Designing an Antibody Fv Against a DUF5082 Domain-Containing Protein

The target is a DUF5082 domain-containing protein from Lacticaseibacillus, possibly shown here as a single domain.

Target sequence: MSDDAAKAARRQSLRGRISDYGDQMTSLQSKIARLKEAETKLQAAKTELTTHQSTLRSISGLVNNGQWRGKRQTEFSKDMDQMTSQLKSDQEKIDNNLDLVRAKINSLSSDVSQMSSSISGLRAELASI

Starting antibody, heavy-chain and light-chain variable domains: VH: QVQLQQSRAELARPGASVKMSCKASGYTFTSYDMQWVKQRPGQALEWIGYINPDDGETKNNQKFKDKATLTADKSSSTAYMQLSSLTSDDSAVYYCARDGYGFDYWGQGTTLTVSS VL: DIVLTQSPAILSVTPGDSVSLSCRASQSIYFLLHWYQQRSHESPRLLITYASLLESGIPSRFSGNGSGTDFTLNINSVETEDFGMYFCQQAFSRSYTFGGGTKLEIK

Computed backbone of the complex, before any changes:
Amino acid sequence: MSDDAAKAARRQSLRGRISDYGDQMTSLQSKIARLKEAETKLQAAKTELTTHQSTLRSISGLVNNGQWRGKRQTEFSKDMDQMTSQLKSDQEKIDNNLDLVRAKINSLSSDVSQMSSSISGLRAELASI
Amino acid sequence: QVQLQQSRAELARPGASVKMSCKASGYTFTSYDMQWVKQRPGQALEWIGYINPDDGETKNNQKFKDKATLTADKSSSTAYMQLSSLTSDDSAVYYCARDGYGFDYWGQGTTLTVSS
Amino acid sequence: DIVLTQSPAILSVTPGDSVSLSCRASQSIYFLLHWYQQRSHESPRLLITYASLLESGIPSRFSGNGSGTDFTLNINSVETEDFGMYFCQQAFSRSYTFGGGTKLEIK
């Protein structure tokens, strides 16, 4: 293979690899944007759950201060326990989803940074030949 | 581009075991859980379980806990599912899918036929 | 397990019609619901994540809404390539479950 033909083949290979990385980066950046939207919604759900738990705790405080009568207090306390348990379960699932989404955003952002560095290296090599 | 290439259709007898594969390309294999899904002809999708290919952690649908064993090989970017003690109820198409919070890429499916 | 109930089971329409497909959860899953399309003899395809976020490459005639227990997939002006099965999936619990599906068919 002539020296000029070998250089042309190498340049074509480098351009192809740069294009492939660029396409992959665009796809990952789109996914990151959608995941950041999901993160915002999960954070809002967490804040709402925290508010509901605080409200429930305040209502329980009123019952415990003797503002409610015995039989009605007992039934209300049971309902409050069920609601508290459900809110805790929901919070655990929301927290788990939030952690997973954040970890994925970080991982994909690292991948994008690595691809950007690879493109820079390939462009420098392409320019040298 | 992301691609999940599944192994060929399987024909098996009742009581046997089969192991099917899902080879991933076009993305970092260890960064996404691999999901497995069953679909009998004309039926809904049924979640089997997933594997984290980075550390090998799995979670199975309780229905499949003694039926399906999920493994992964980092070096070949391949996920595997073994189905044991086959019955005619195991006849289905089996999909692998990448979990990008939503199953965003799916394999073409592997058809398993279990006949006596 | 969290049960997802899709309705109707079959929806017969003419191309150009606008339709809504329902998915109901047995408990609140907040907005942690995904929608999939499966054309005949094809693998499922992710359409919408987190109830309302359109996936890359999915036509804008698809949209989703809902939260809590009631979710809707909307298809504005159905095209011939839209016929097939539609499944919802909850991701609130990592014990994932799918709905029974809605078949969108030509009238």
């Amino acid at each position: 293979m002539s020296d000029d033909a070998a250089k042309a083949a190498r340049r074509q290979s480098l351009r192809g690899r740069i294009s492939d990385y660029g396409d992959q980066m665009t796809s990952l950046q789109s996914k990151i944007a959608r995941l950041k939207e999901a993160e915002t919604k999960l954070q809002a759900a967490k804040t709402e759950l925290t508010t509901h738990q605080s409200t429930l705790r305040s209502i329980s405080g009123l019952v415990n201060n003797g503002q409610w009568r015995g039989k009605r207090q007992t039934e209300f306390s049971k309902d409050m326990d069920q609601m508290t348990s459900q809110l805790k379960s929901d919070q655990e699932k929301i927290d788990n989803n939030l952690d997973l989404v954040r970890a994925k955003i970080n991982s994909l952002s690292s991948d994008v940074s690595q691809m950007s560095s690879s493109i820079s290296g390939l462009r420098a090599e392409l320019a040298s030949i | 581009q992301v691609q999940l290439q599944q192994s060929r259709a399987e024909l098996a007898r009742p009581g046997a075991s089969v192991k099917m594969s899902c080879k991933a390309s076009g993305y970092t294999f260890t960064s996404y859980d691999m999901q497995w899904v069953k679909q009998r002809p004309g039926q809904a999708l049924e979640w089997i379980g997933y594997i984290n290919p980075d550390d090998g952690e799995t979670k199975n649908n309780q229905k499949f806990k003694d039926k399906a064993t999920l493994t992964a090989d980092k070096s070949s970017s391949t996920a595997y599912m073994q189905l044991s003690s086959l019955t005619s109820d195991d006849s289905a198409v089996y999909y692998c899918a990448r979990d990008g919070y939503g199953f965003d890429y799916w394999g073409q499916g592997t058809t398993l036929t279990v006949s006596s | 397990d969290i049960v997802l109930t899709q309705s109707p089971a079959i929806l017969s329409v003419t191309p150009g019609d606008s339709v809504s497909l329902s998915c109901r959860a047995s408990q609140s899953i907040y907005f942690l619901l995904h929608w999939y399309q499966q054309r005949s003899h094809e693998s499922p395809r992710l359409l919408i994540t987190y109830a309302s976020l359109l996936e890359s490459g999915i036509p804008s005639r698809f949209s989703g809404n809902g939260s809590g227990t009631d979710f809707t997939l909307n298809i504005n002006s159905v095209e011939t390539e839209d016929f097939g099965m539609y499944f919802c999936q909850q991701a609130f619990s990592r014990s994932y479950t799918f709905g029974g599906g809605t078949k969108l068919e030509i009238k």

No structure or outcome here was measured: a structure prediction model computed the complexes, and its confidence in each interface was used to infer what every sequence change did. Residues are numbered sequentially along each chain.

1. Introduced into the starting design, which served as the first reference, heavy-chain G100E gave a predicted affinity that was badly compromised. G100 sits in CDR-H3, where its backbone hydrogen-bonded to target K31. With glutamate there, the model no longer settled on a trustworthy placement, so no replacement contact can be described. Charge alone would not have foretold this, since glutamate and lysine attract. A likelier reason is size: glycine has no side chain, and this spot may have had no room for a long one. G100 was kept.

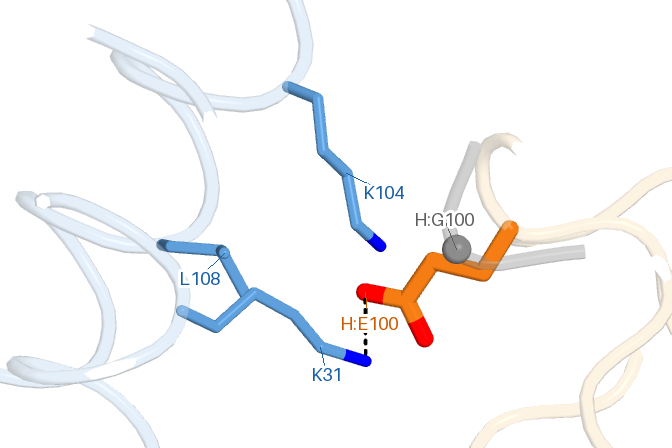
Heavy-chain G100E near target K31, K104 and L108, with the old side chain in gray, the new one in orange and the target's residues in blue. Throughout, dashed lines are the polar contacts of just the one model drawn; the text follows the consensus of the predictions, so the two can differ.

2. Against the reference, light-chain Y50M was predicted to leave the antibody a better binder. Y50, in CDR-L2, lay against target A38, and its backbone hydrogen-bonded to K41. M50 gave up that hydrogen bond but stayed on A38 and reached L42 as well. Elsewhere, heavy-chain Y101 gained a hydrogen bond to target N97 while losing its packing on K104, and the backbone of light-chain A91 also bonded to N97. Methionine's flexible, nonpolar side chain probably suited the alanine and leucine. Y50M was carried forward into a new reference.

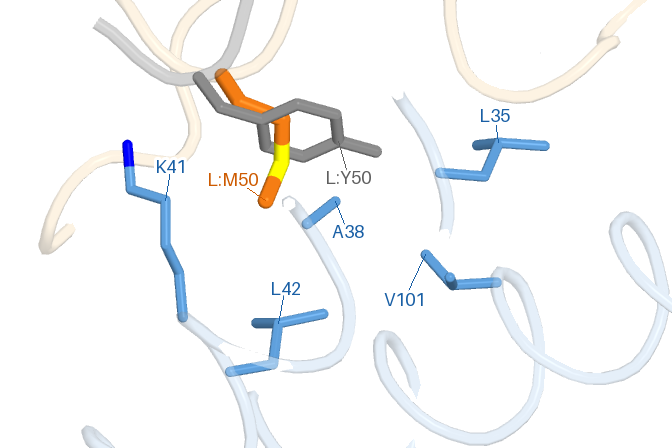
Light-chain Y50M beside target L35, A38, K41, L42 and V101.

3. Swap in heavy-chain Y32F, light-chain Y30E and light-chain L54Y together, and the antibody ended up, by prediction, a far weaker binder. In the reference, heavy-chain Y32 in CDR-H1 packed against target K104. Light-chain Y30 in CDR-L1 rested on A45, L49 and D90 and hydrogen-bonded to D90, while L54 in CDR-L2 only grazed R34. None of the three new side chains was placed with confidence. Y30E looks the most suspect, because it would bring a negative charge towards the negative D90, but the trio was tested as a unit and the blame cannot be divided. The reference stood.

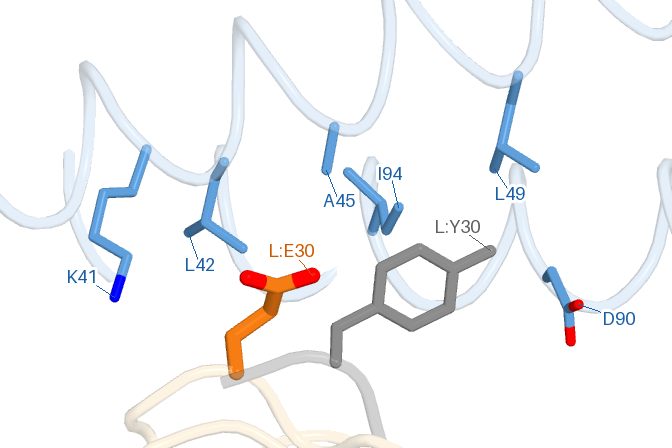
Light-chain Y30E with target K41, L42, A45, L49, D90 and I94.

4. The short version for heavy-chain D104W, light-chain L32I and light-chain R94H: likely much worse binding. D104, in CDR-H3, formed a salt bridge with target K31. L32, in CDR-L1, packed on L42 and N97, and R94, in CDR-L3, lay along L100. The model could not place the triple variant reliably. Tryptophan has no charge with which to answer K31, so losing the salt bridge is a reasonable suspicion. Leucine to isoleucine is a much milder change, but neither it nor the histidine can be cleared when all three arrived together. All three original residues stayed.

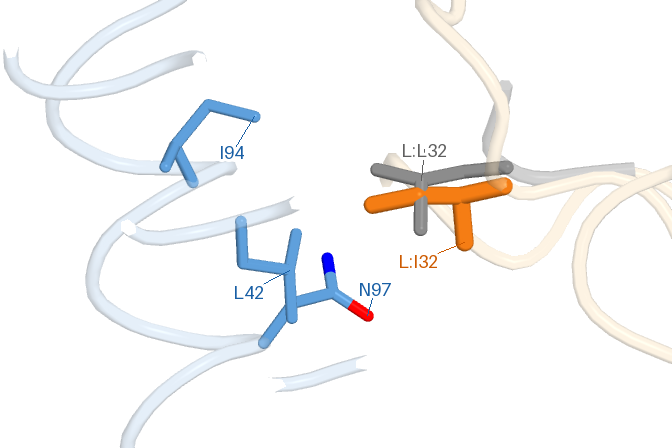
Light-chain L32I, laid onto the earlier design's pose, near target L42, I94 and N97.

5. The predicted affinity conferred by light-chain F31L, S52A and R94H trailed that of the reference by a wide margin. F31, in CDR-L1, covered target K41, L42 and A45. S52, in CDR-L2, made only slight contact with K41, and R94 packed on L100. Once more, no dependable pose emerged for the new side chains. Leucine is nonpolar like phenylalanine but lacks its broad aromatic face, which may have mattered over a lysine and a leucine. The design does not separate that loss from the other two swaps. It was set aside.

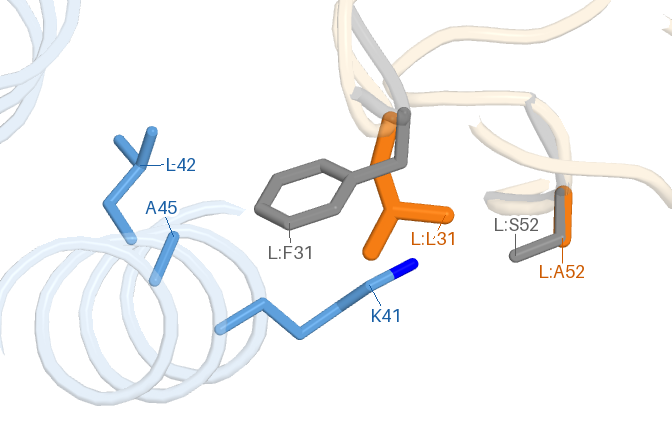
Light-chain F31L and S52A, laid onto the earlier design's pose, near target K41, L42 and A45.

6. Predicted effect on affinity, heavy-chain G102Y with light-chain M50D and F92L: beneficial. G102, in CDR-H3, had no lasting contact with the target, whereas Y102 packed on R34. At light-chain 50, the methionine's packing on A38 and L42 shrank to a light touch on A38 and K41. L92, in CDR-L3, kept F92's packing on K93 and I94 and its backbone hydrogen bond to N97, but dropped D90. Not every change was a gain: the backbone bond from heavy-chain G100 to K31 disappeared, light-chain L32 left N97, and heavy-chain R98 now sat near the like-charged K31. Light-chain T49 did pick up a hydrogen bond to R34. The new tyrosine's contact is the clearest addition, though the three swaps share the credit. Together they became the new reference.

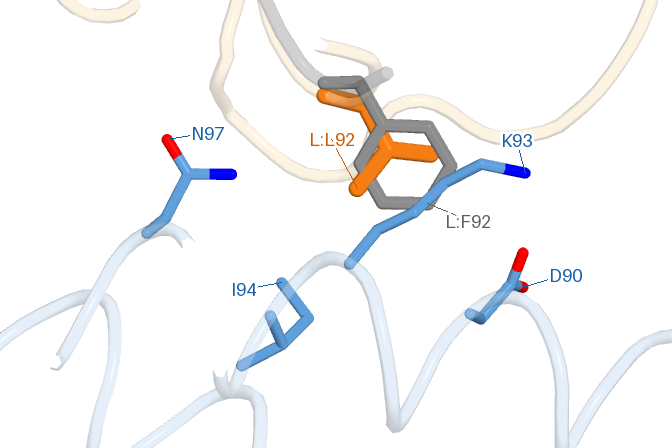
Light-chain F92L with target D90, K93, I94 and N97.

7. Introduced into the new reference, heavy-chain Y102S gave a predicted affinity that was severely compromised. This swap stood alone, so it tested the CDR-H3 tyrosine directly. Y102 had packed on target R34, and S102 found no stable partner. The neighboring heavy-chain Y101 suffered too, losing its hydrogen bond to N97 and its packing on N97 and L100. Serine is probably too small to cover the arginine as tyrosine did. Y102 stayed.

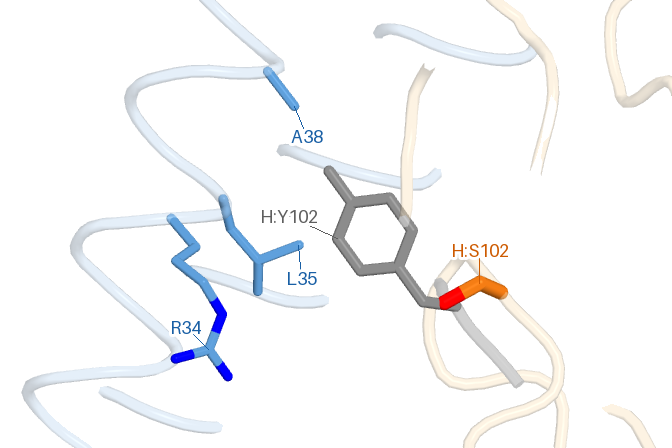
Heavy-chain Y102S near target R34, L35 and A38.

8. Against the reference, heavy-chain Y32F and Y101G with light-chain L92R were predicted to leave the antibody a much poorer binder. The model moved it to a different part of the target. Y32 had only brushed L28, K104 and L108, while F32 packed on D4, A5 and A8. Y101 had packed on L35, N97, L100 and V101 and hydrogen-bonded to N97, but G101 offered only a backbone bond to R15. L92 gave up K93, I94 and N97, and R92 instead made a salt bridge with D23 and a backbone bond to S19. Removing the whole Y101 side chain plausibly loosened the original site, but the other swaps may have contributed. The reference was unchanged.

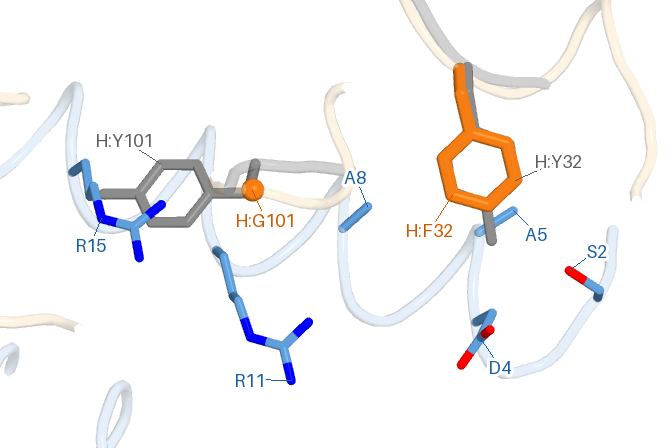
Heavy-chain Y101G and Y32F, with the old binder laid onto the new pose, near target S2, D4, A5, A8, R11 and R15.

9. Swap in heavy-chain Y101N and Y102W with light-chain S93D, and the antibody ended up, by prediction, a far weaker binder. Some local contacts looked attractive. W102 kept the packing on target R34 and added L35, and D93, in CDR-L3, turned S93's packing on K93 into a salt bridge. N101, however, held on to L35 alone, without Y101's contacts to N97, L100 and V101. A small polar asparagine is a poor match for that largely nonpolar patch, which may outweigh the gains. The set was tested together, so this remains a suspicion, and none of it was kept.

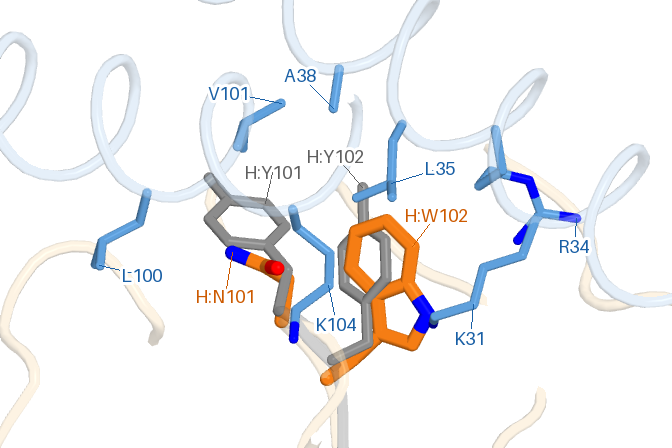
Heavy-chain Y101N and Y102W with target K31, R34, L35, A38, L100, V101 and K104.

10. The short version for light-chain F31Y, L53Y and S93R: likely much worse binding. F31 packed on target K41 and L42, L53 in CDR-L2 covered R34 and E37, and S93 sat against K93. The model had no firm placement for any replacement. S93R would set a positive charge facing the positive K93, an obvious source of repulsion. The two tyrosines are harder to judge, since each adds a polar hydroxyl and L53Y adds bulk as well. The result belongs to the trio, and the reference held.

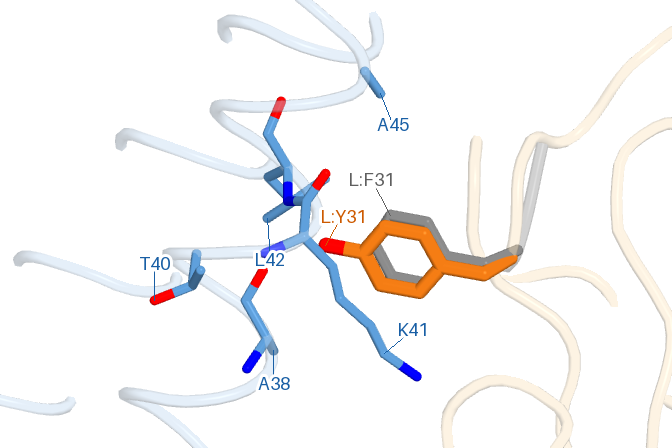
Light-chain F31Y, laid onto the earlier design's pose, near target A38, T40, K41, L42 and A45.

11. The predicted affinity conferred by heavy-chain R98E with light-chain F31D and L92E trailed that of the reference by a wide margin. On charge alone, the set had some appeal. R98, in CDR-H3, sat near the like-charged target K31, F31 lay on K41, and L92 on K93, so each new acid would have had a lysine nearby. Yet the model gave no reliable pose. F31 and L92 also touched L42 and I94, and acids are poor partners for such nonpolar side chains. That may be the cost, though the contacts cannot confirm it. All three residues reverted.

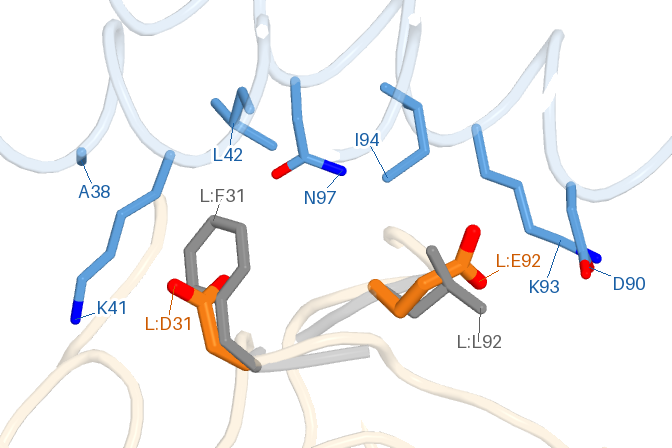
Light-chain L92E and F31D, laid onto the earlier design's pose, near target A38, K41, L42, D90, K93, I94 and N97.

12. Predicted effect on affinity, heavy-chain S31W and Y101M with light-chain F31W: strongly detrimental. Much of the interface survived. Heavy-chain W31, in CDR-H1, kept the backbone hydrogen bond to target K104 and added packing on S107, S110 and D111. Light-chain W31 still covered K41 and L42. M101 stayed on L35, L100 and V101 but lost both packing on and the hydrogen bond to N97, which methionine's side chain is poorly equipped to replace. Light-chain L53 also left E37, and the L54 backbone lost its bond to R34. These losses fit the direction of the result, but do not show which swap caused it. The reference remained.

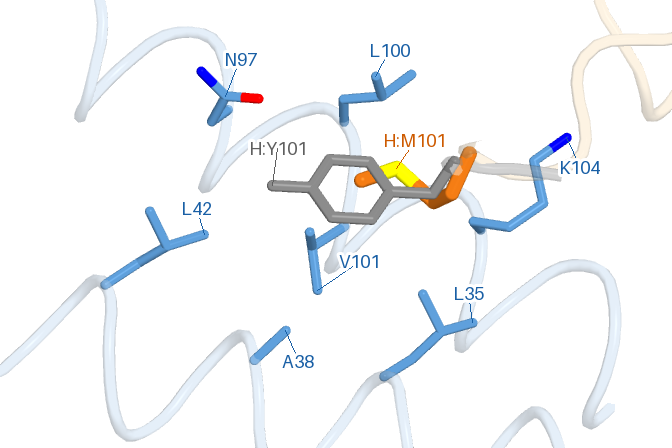
Heavy-chain Y101M with target L35, A38, L42, N97, L100, V101 and K104.

13. Introduced into the reference on its own, light-chain L53K gave a predicted affinity that was compromised, though less drastically than in many other designs. L53, in CDR-L2, packed on target R34 and E37. K53 still packed on R34 and formed a salt bridge with E37, which sounds like an improvement. The drawback may be that it also placed a positive charge against the positive R34, where leucine had been neutral. L53 was retained.

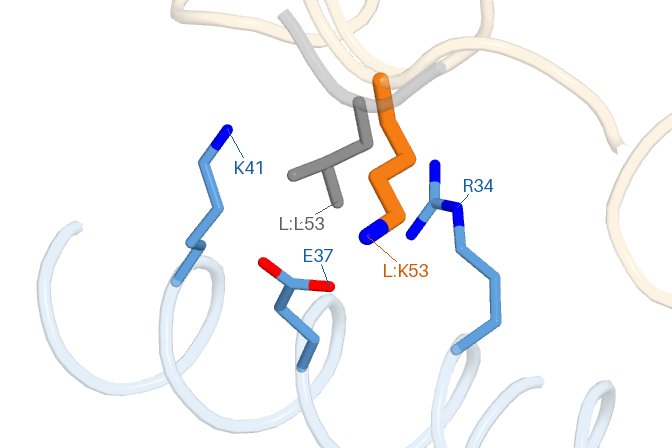
Light-chain L53K with target R34, E37 and K41.

14. Against the reference, light-chain Y30K was predicted to leave the antibody a much poorer binder. Y30, in CDR-L1, packed on target L49, D90 and I94 and hydrogen-bonded to D90. Lysine could in principle attract D90, but the model did not place it with any assurance. The probable loss is the aromatic surface that tyrosine laid over the leucine and isoleucine. Because this swap was made alone, the setback belongs to position 30. The tyrosine stayed.

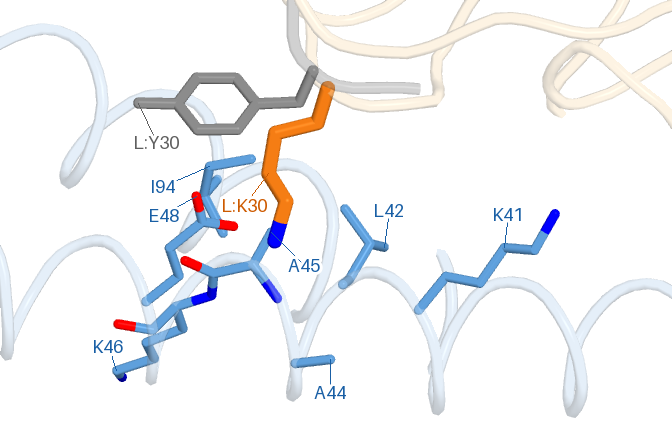
Light-chain Y30K, laid onto the earlier design's pose, near target K41, L42, A44, A45, K46, E48 and I94.

15. Swap in light-chain F31D alone, and the antibody ended up, by prediction, a far weaker binder. F31 had packed on target K41 and L42. D31 held no lasting contact, even with an oppositely charged lysine in the neighborhood, and the whole pose shifted. Heavy-chain Y101 lost its hydrogen bond to N97 and its packing on L100, and light-chain Y30 came away from D90. A short, charged side chain probably could not replace the nonpolar surface over L42. This single swap shows that the acid is costly here even without the companions it had in design 11. F31 was kept.

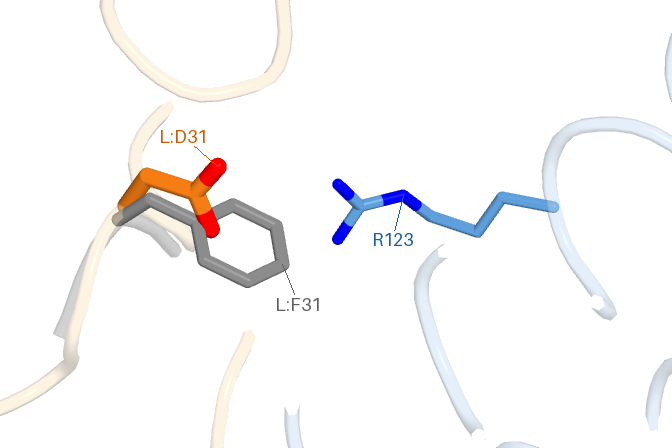
Light-chain F31D, with the old binder laid onto the new pose, near target R123.

16. The short version for heavy-chain Y105F with light-chain L53F and A91Y: likely much worse binding. Y105, in CDR-H3, barely reached target K31, and A91, in CDR-L3, made only slight contact with N97. L53 was the substantial contact of the three, packing on R34 and E37. No credible placement came back for the new side chains. A91Y puts a large ring where a very small side chain had been, so crowding is possible, but the contacts do not settle which swap did the damage. The reference stood.

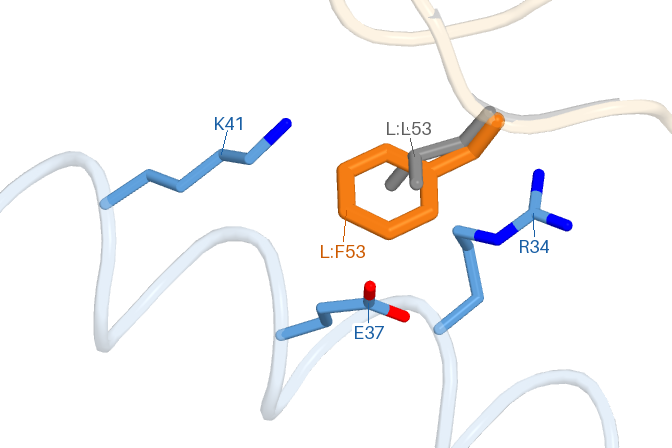
Light-chain L53F, laid onto the earlier design's pose, near target R34, E37 and K41.

17. The predicted affinity conferred by heavy-chain Y102K trailed that of the reference by a wide margin. Y102 packed on target R34, and the model found no confident position for K102. Lysine has length, but it brings a positive charge towards an arginine and lacks an aromatic ring. Repulsion is therefore a sensible reading. Like Y102S, this was a single swap, so the loss belongs to position 102. The tyrosine remained.

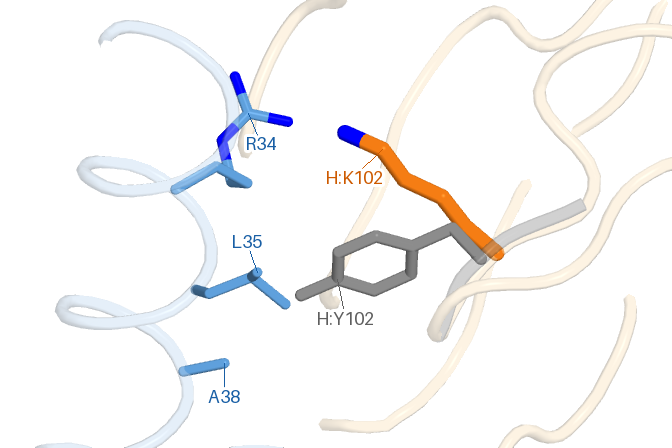
Heavy-chain Y102K, laid onto the earlier design's pose, near target R34, L35 and A38.

The overall best was the design from paragraph 6. It differs from the start by heavy-chain G102Y and light-chain Y50D and F92L, and is predicted to bind far better than the starting antibody.

Final antibody, heavy-chain and light-chain variable domains: VH: QVQLQQSRAELARPGASVKMSCKASGYTFTSYDMQWVKQRPGQALEWIGYINPDDGETKNNQKFKDKATLTADKSSSTAYMQLSSLTSDDSAVYYCARDGYYFDYWGQGTTLTVSS VL: DIVLTQSPAILSVTPGDSVSLSCRASQSIYFLLHWYQQRSHESPRLLITDASLLESGIPSRFSGNGSGTDFTLNINSVETEDFGMYFCQQALSRSYTFGGGTKLEIK

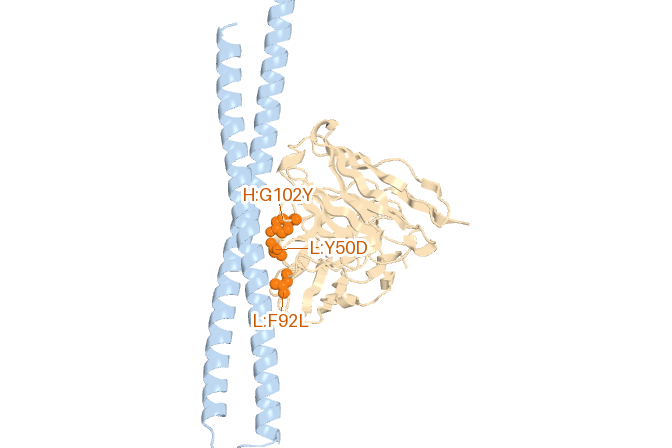
The whole final complex, with the target in pale blue, the binder in pale orange and the side chains that differ from the start as orange spheres.

What this target wants from a binder

The predictions favor a binder that lays aromatic and nonpolar side chains over a helical surface where leucines alternate with charged residues. The firmest lessons come from single swaps. Heavy-chain 102 favors tyrosine over target R34; serine and lysine were both much worse. Light-chain 30 favors tyrosine against L49, D90 and I94, and lysine failed there. Light-chain 31 favors phenylalanine over K41 and L42, and aspartate failed there. Light-chain 53 favors leucine over lysine, despite the salt bridge lysine made with E37. Heavy-chain 100 favored glycine over glutamate in the starting design.

Other positions carry more doubt. Heavy-chain Y101 links L35, L100 and V101 with N97, and every set that replaced it did much worse, though never with that swap alone. Heavy-chain D104 is worth keeping for its salt bridge with K31. Light-chain 92 worked as leucine on K93 and I94, while arginine and glutamate appeared only in failing sets. Light-chain 50 is more tolerant: methionine improved on tyrosine, and aspartate was accepted as part of a better trio.

The main thing to avoid is trading nonpolar or aromatic cover for charge just because an opposite charge lies nearby. Extra positive charge near R34 also looks unwise. A new salt bridge is predicted to help only if the surrounding packing survives.